Student: The target is an AraC family transcriptional regulator from an unclassified Paenibacillus, possibly just one domain of it.

Target sequence: MLATVYLSELEQQNERNTIYKVIQYVDREFRNKLKLQDLARQFHINSTYLGQLFRKQTGQGFSEYLNAKRIEEAKSLLKRTQLKISDIAVQVGFSNTDYFIDKFKLIVGVVPSVYKNENKNH

Starting nanobody: QVKLQQSGGGLVQPGGSLRLSCAASESISNNVLLGWYRQAPGNQRELVATINSDGDISYADSVKGRFTISRDNAKNTVYLQMNNLEPGDTAVYYCNLIRLLGGDDFNNYWGQGTQVTVSS

Computed backbone of the complex, before any changes:
């Protein structure tokens, strides 16, 4: 009885350790091409189940979380460099510049070119 | 699969200079965005400098005037010349190559990292 409860608790802790490792990997590697199926293979977990754990742990879907990380880096690059918008998109891991612009506007509220210029009026 | 072999790090006193090199296993002449990133302990990796195939160069504000990115296409090598080094420049430096594949696709490659330590 106690061994069965103990094993169930170890399994739950192992799941939490796995999802934390996946999140840390995404936070570090967001500039690279990341797909949920590839992460599932890398961390030896079912991809549907990993998606469920990811949403449970972060409150966001995998794609939403990844886009948010990439957009925060893009904001920093817009303020701290003179990179072209298309170069910023690729640098932060977007394969499509128009998709990047759409997601940037969705998350930030303005397109990247407007965001870049807002601080120049001061 | 592109391999990036870094060299040139080390220990230097404040005010000193170092030159980092990064040799690519493929041509860097076309359709690339080349860069240097750095990561200090406990910090996120941050962009230091970039150069694209057209020769457009950008620097982080923290290194402008002190660092120079350059490349030698014949040797498939990108360089980072670091002058007037400060303790705050202490980090692992990573070479980065983004190969643009046409359309909206790319591949992203990273070097192994090179330690730079500026000791007081």

Tutor: All structures here are computed, and each outcome reflects a model's score for the interface, not a measurement.

Student: Numbering sequentially along each chain, the first mutant has T to V at position 50, S to F at position 58 and N to L at position 108. How does it fare?

Tutor: It is far inferior to the start by the score. In CDR2, T50 grazes the target's L83 and Q91, and S58 rests against L83. In CDR3, N108 hydrogen-bonds to the target's N32 and R31 backbone, which leucine's side chain cannot do. The mutant has no reliable pose, and no single substitution can be blamed.

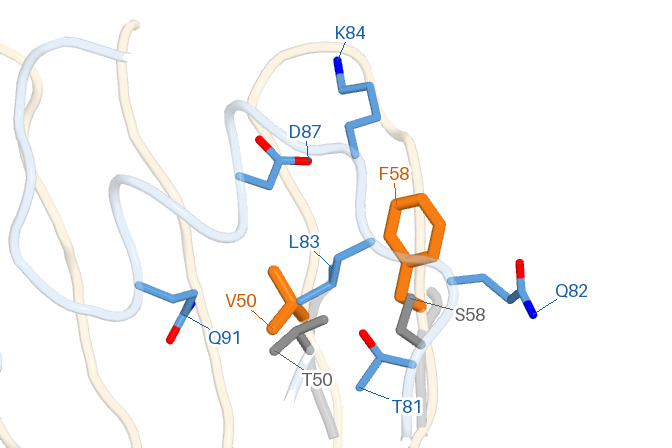
T to V at position 50 and S to F at position 58 near the target's L83 and Q91, with old side chains gray, new ones orange and target residues blue. Here and below, any dashes link polar atoms that lie close in one sampled model; the text counts only contacts that most of the models share.

Student: What about D to W at position 105?

Tutor: The modelled interaction gets much weaker. This CDR3 aspartate forms a salt bridge with the target's K33. Tryptophan removes the charge and adds considerable bulk, and the model can no longer place the binder confidently.

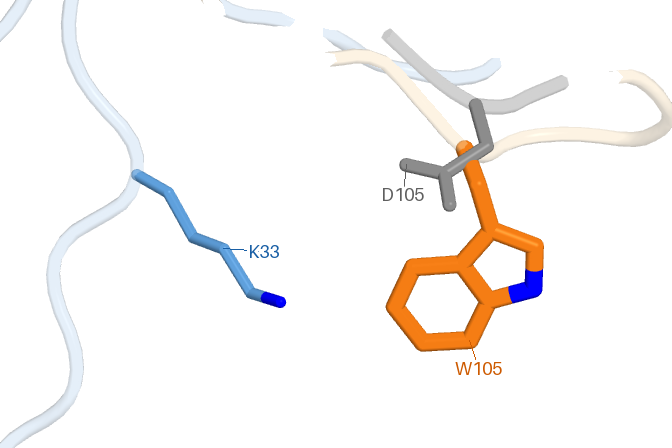
D to W at position 105, with the target's K33.

Student: And L to N at position 33, D to T at position 54 and D to H at position 105?

Tutor: This mutant is more likely to bind, by the model, and becomes the best design so far. In CDR1, L33 packs against the target's D87 and Q91, whereas asparagine only brushes them. Position 54 in CDR2 grazes the target's K84 either way, and H105 gives up the salt bridge. The binder's N52 gains packing on the target's D87, while its L100 leaves V90. These contacts hardly explain the gain, but they suggest that losing the bridge is not tryptophan's only problem.

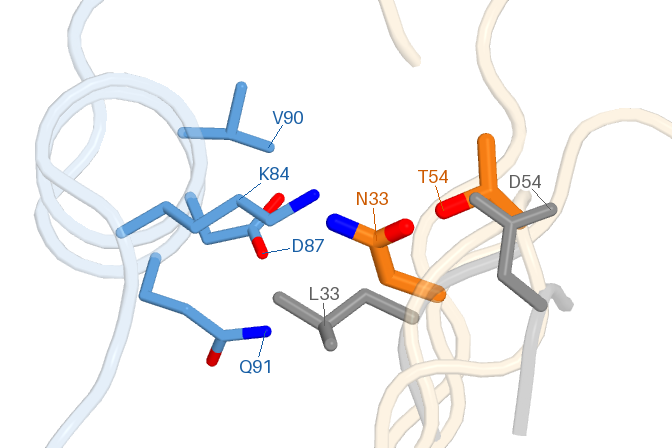
L to N at position 33 and D to T at position 54, with the target's K84, D87, V90 and Q91.

Student: Building on that, what does Y to N at position 59 do?

Tutor: It makes binding far less likely, by the model, with no dependable pose. This CDR2 tyrosine only skims the target's R80 and T81, so contacts give little explanation. Its ring may support the nanobody's own structure.

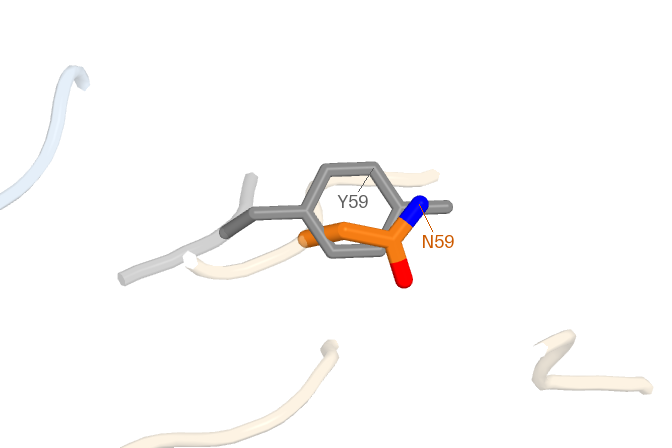
Y to N at position 59, with no target residue close enough to draw.

Student: How about D to E at position 104?

Tutor: By the score, it is far inferior. D104 in CDR3 packs on and hydrogen-bonds to the target's N96, and makes a backbone hydrogen bond with S95. Glutamate keeps the charge but yields no clear pose, so side-chain length probably matters.

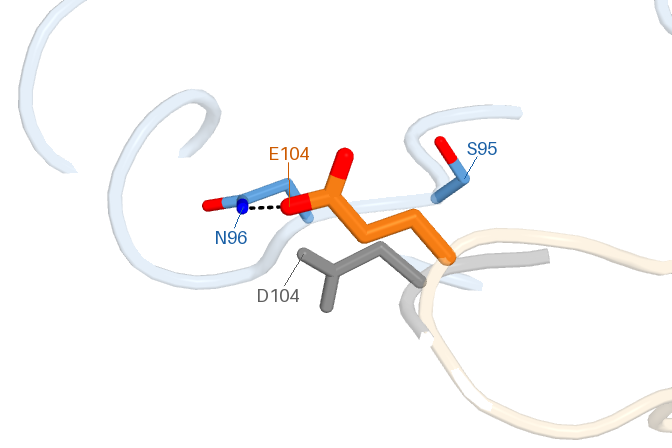
D to E at position 104, with the target's S95 and N96.

Student: And D to H at position 104?

Tutor: The modelled interaction gets much weaker, and the placement is uncertain. Histidine can form hydrogen bonds, but its ring presumably cannot reproduce aspartate's compact fit against that target loop.

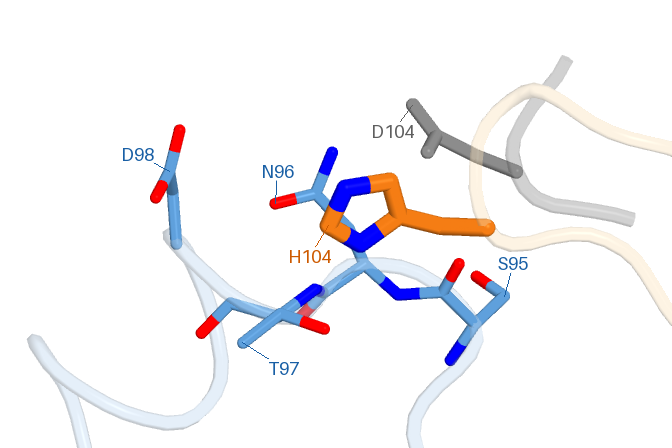
D to H at position 104, overlaid on the earlier pose, with the target's S95, N96, T97 and D98.

Student: What happens with S to I at position 58?

Tutor: That mutant is much less likely to bind, by the model, and has no trustworthy pose. Isoleucine might seem a natural partner for the target's L83, but serine already packs there, and a larger, branched side chain may lack room.

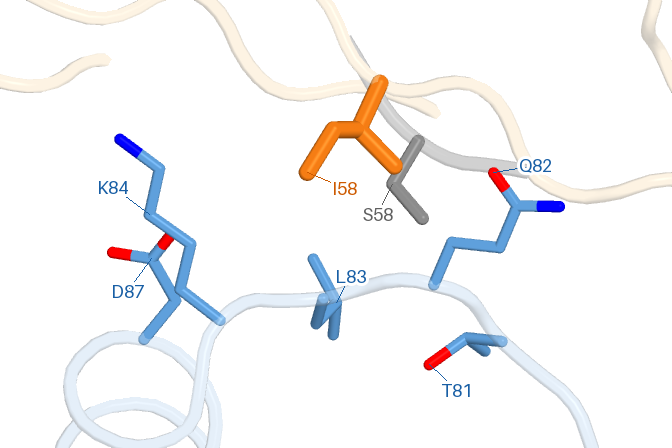
S to I at position 58, with the target's T81, Q82, L83, K84 and D87.

Student: What about N to R at position 108?

Tutor: The modelled interaction gets stronger, making this the best design so far. Asparagine bonds to the target's N32 and R31 backbone. Arginine trades the N32 bond for hydrogen bonds to the backbones of V90 and Q91, keeps the one to R31, and packs on R31 and Q91. Its reach and multiple donors seem to suit backbone carbonyls. The gain comes although the binder's I98 loses packing on the target's Q91 and its D56 nears the like-charged D87.

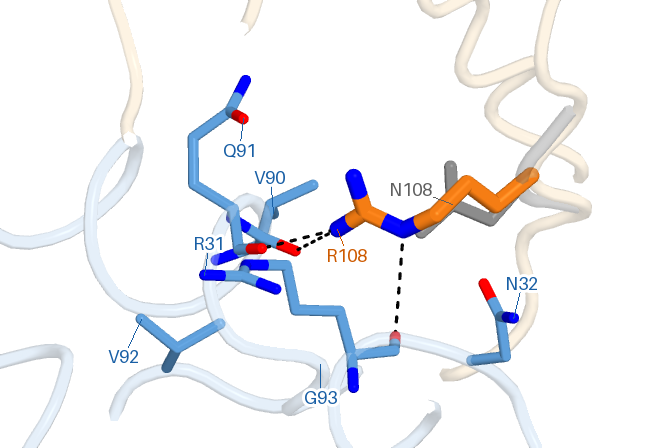
N to R at position 108, with the target's R31, N32, V90 and Q91.

Student: Next come N to I at position 33, G to D at position 103 and R to M at position 108.

Tutor: Together they are far inferior by the score, leaving the pose unresolved. Methionine cannot supply arginine's hydrogen bonds. Still, N33 lightly touches the target's D87 and V90, and G103, though without steady contact, may give CDR3 flexibility, so any of the three could matter.

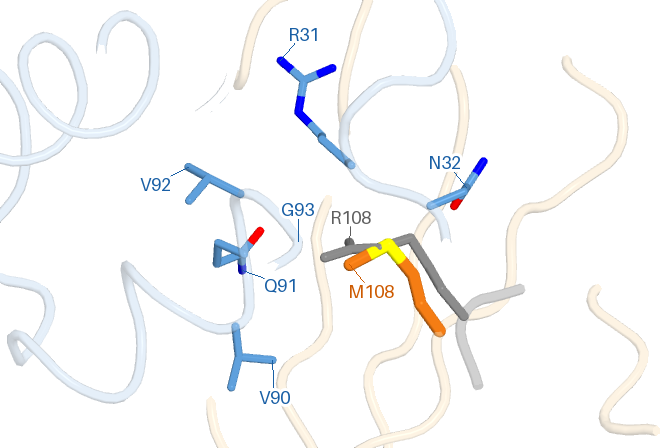
R to M at position 108, with the target's R31, N32, V90 and Q91.

Student: And T to K at position 50?

Tutor: By the model, binding becomes far less likely. Threonine sits just within reach of the target's L83 and Q91. No convincing pose emerges with lysine, perhaps because that space cannot hold a long, charged side chain.

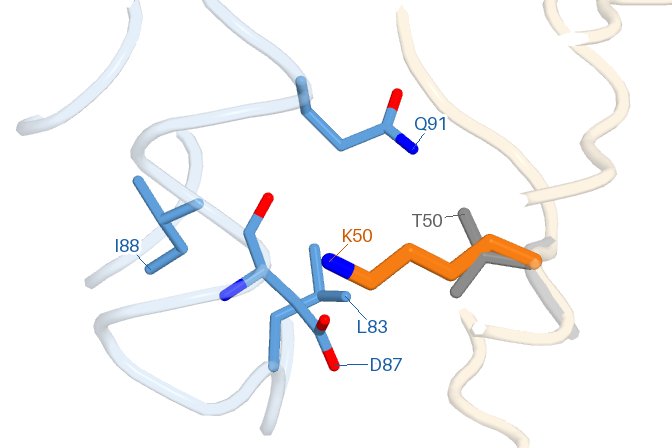
T to K at position 50, overlaid on the earlier pose, with the target's L83, D87, I88 and Q91.

Student: What about N to W at position 96 of the binder?

Tutor: The modelled interaction is much weaker, with no settled pose. This asparagine at the base of CDR3 only grazes the target's Q91, so tryptophan may crowd the interface or the binder's own residues.

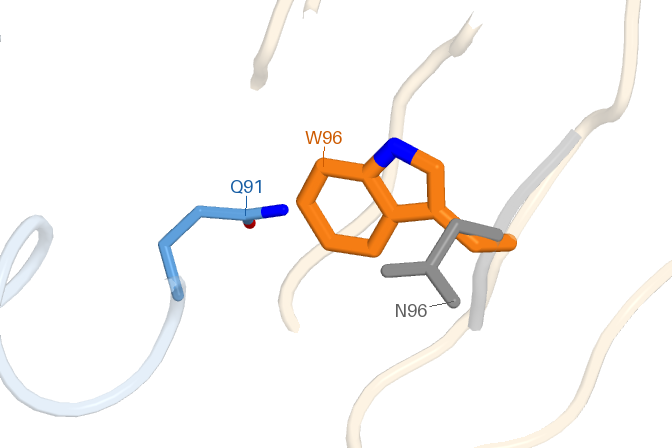
N to W at binder position 96, with the target's Q91.

Student: How about N to F at position 33, S to Q at position 58 and D to L at position 104?

Tutor: The score rates this mutant far inferior, and its pose is unreliable. It enlarges the residue against the target's L83 and removes the aspartate bonded to the target's N96. Both positions have already proved sensitive, so we learn little about phenylalanine at 33.

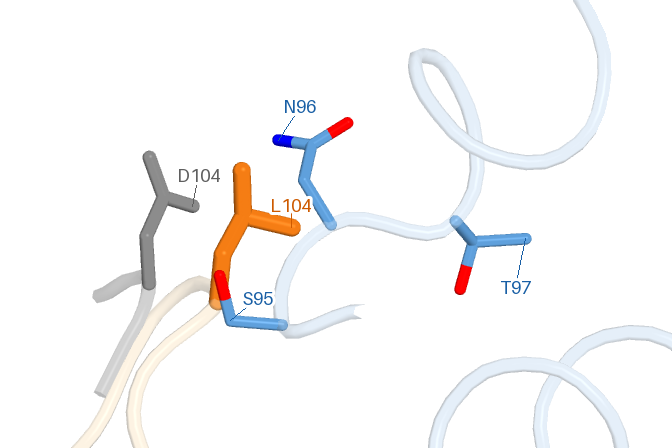
D to L at position 104, overlaid on the earlier pose, with the target's S95, N96 and T97.

Student: And N to Y at position 33?

Tutor: It is superior by the score and becomes the best design so far. Where asparagine only brushes the target's D87 and V90, tyrosine packs on both and hydrogen-bonds to D87. A ring with a hydroxyl plausibly suits this partly greasy, partly charged patch. The binder's T50 also gains a hydrogen bond to the target's Q91, and D56 moves away from D87, although F106 and R108 lose packing on the target's F94 and Q91, respectively.

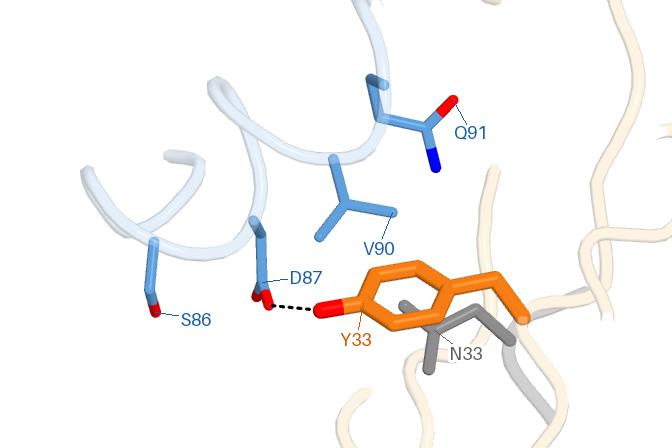
N to Y at position 33, with the target's S86, D87, V90 and Q91.

Student: What does T to S at position 50 do?

Tutor: The score is about level, so the best design so far stays. Serine loses the hydrogen bond to the target's Q91 and only skims it and L83, suggesting that the bond contributes little.

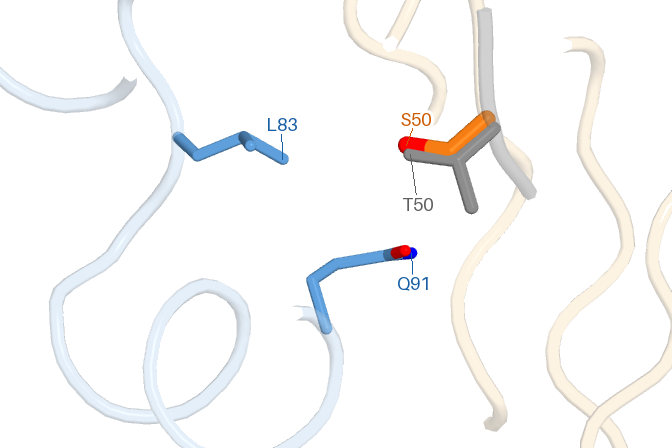
T to S at position 50, with the target's L83 and Q91.

Student: What about Y to L at position 33, S to K at position 58 and F to Y at position 106?

Tutor: The modelled interaction gets far weaker, and no firm pose remains. Leucine cannot hydrogen-bond to the target's D87, lysine puts bulk and charge beside L83, and tyrosine adds a hydroxyl where F106 in CDR3 lies against the target's G93 and S95. Their effects cannot be separated.

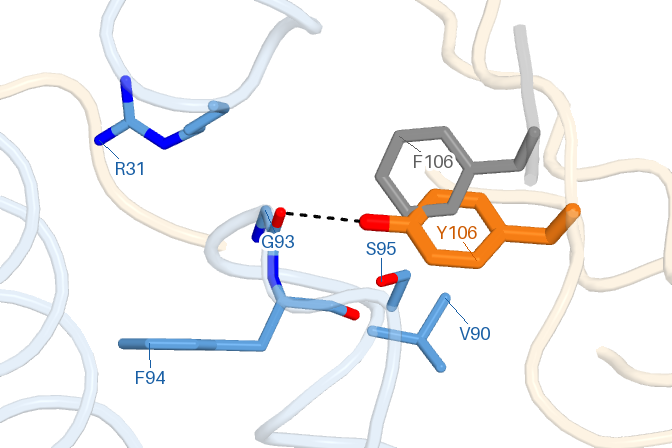
F to Y at position 106, with the target's V90, G93, F94 and S95.

Student: And T to S at position 50 with T to D at position 54?

Tutor: This mutant is about as likely to bind, by the model, and is not kept. S50 again drops the bond to the target's Q91. T54 has no steady contact, and aspartate only grazes the target's K84.

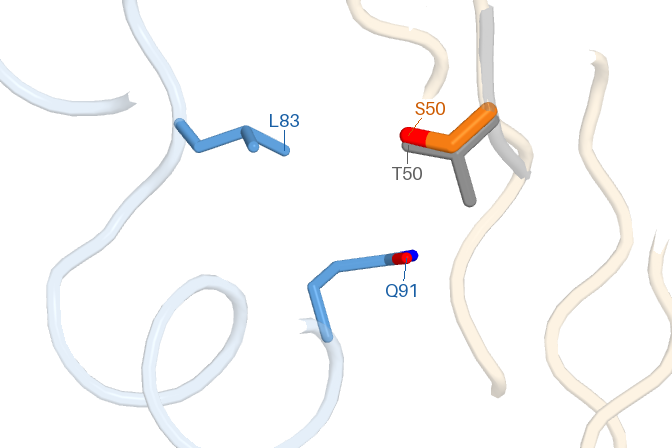
T to S at position 50, with the target's L83 and Q91.

Student: What about T to D at position 54 alone?

Tutor: That is inferior by the score. Neither residue holds a steady contact, but the binder's nearby N52 loses its hydrogen bond and packing with the target's D87, while I98 regains Q91. The effect seems indirect and dependent on context, since no decline appears alongside S50.

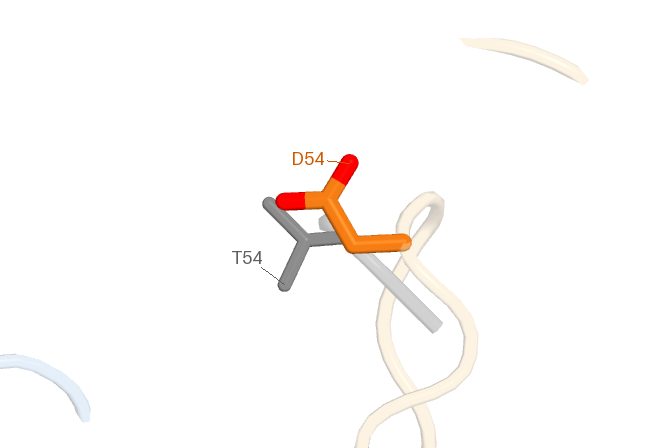
T to D at position 54, with no target residue close enough to draw.

Student: And T to S at position 50 with H to D at position 105?

Tutor: The modelled interaction gets stronger, and both substitutions are kept. S50 gives up the bond to the target's Q91. H105 only brushes the target's S95, whereas aspartate restores the salt bridge to K33. The binder's F106 backbone and N107 also gain hydrogen bonds to K33, and D104 packs on S95. Since S50 alone changes little, aspartate probably drives the gain.

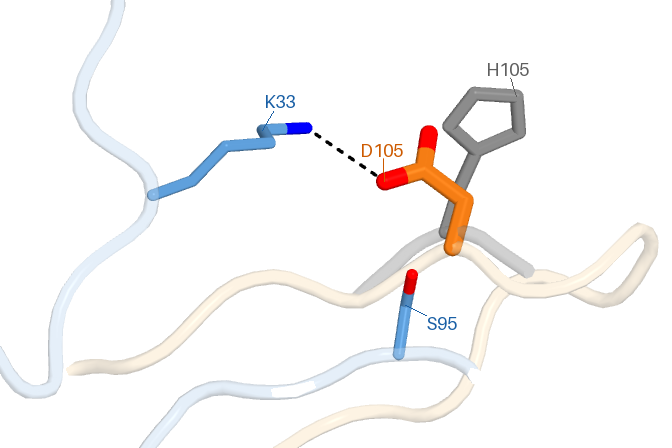
H to D at position 105, with the target's K33 and S95.

Student: Which design is best overall?

Tutor: That last mutant, which is far superior to the start by the score and has a confidently predicted interface. It carries L to Y at position 33, T to S at position 50, D to T at position 54 and N to R at position 108.

Final sequence: QVKLQQSGGGLVQPGGSLRLSCAASESISNNVYLGWYRQAPGNQRELVASINSTGDISYADSVKGRFTISRDNAKNTVYLQMNNLEPGDTAVYYCNLIRLLGGDDFNRYWGQGTQVTVSS

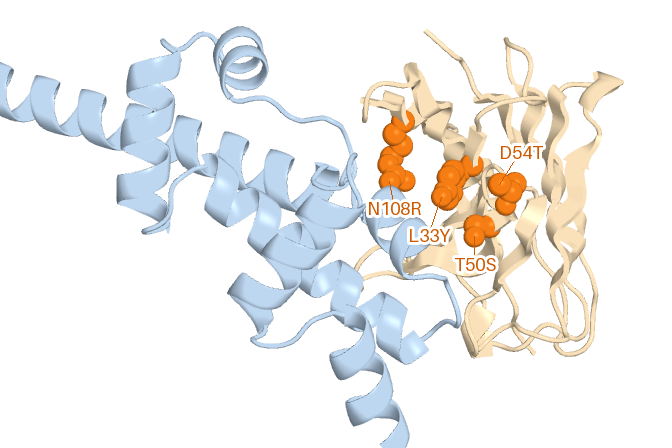
The final complex, with the target pale blue, the binder pale orange and side chains that differ from the start as orange spheres.

Student: So what does this target want from a binder?

Tutor: The predictions favor tyrosine at 33 against the target's D87 and V90, with the binder's N52 also bonding to D87. In CDR3, they favor a short aspartate at 104 for the target's S95 and N96, another at 105 for K33, and arginine at 108 to reach the backbones of R31, V90 and Q91. The binder's I98 and F106 supply hydrophobic packing.

The framework contributes too, though no substitution probes these contacts: Y37, R45 and W110 meet the target's R31, L47 packs on L77, and E46 pairs with R80.

The predictions also favor small polar residues at 50 and 58, and keeping the binder's Y59 and N96. They argue against replacing D104, even with glutamate, and against extra bulk at binder positions 50, 58, 96 and 105.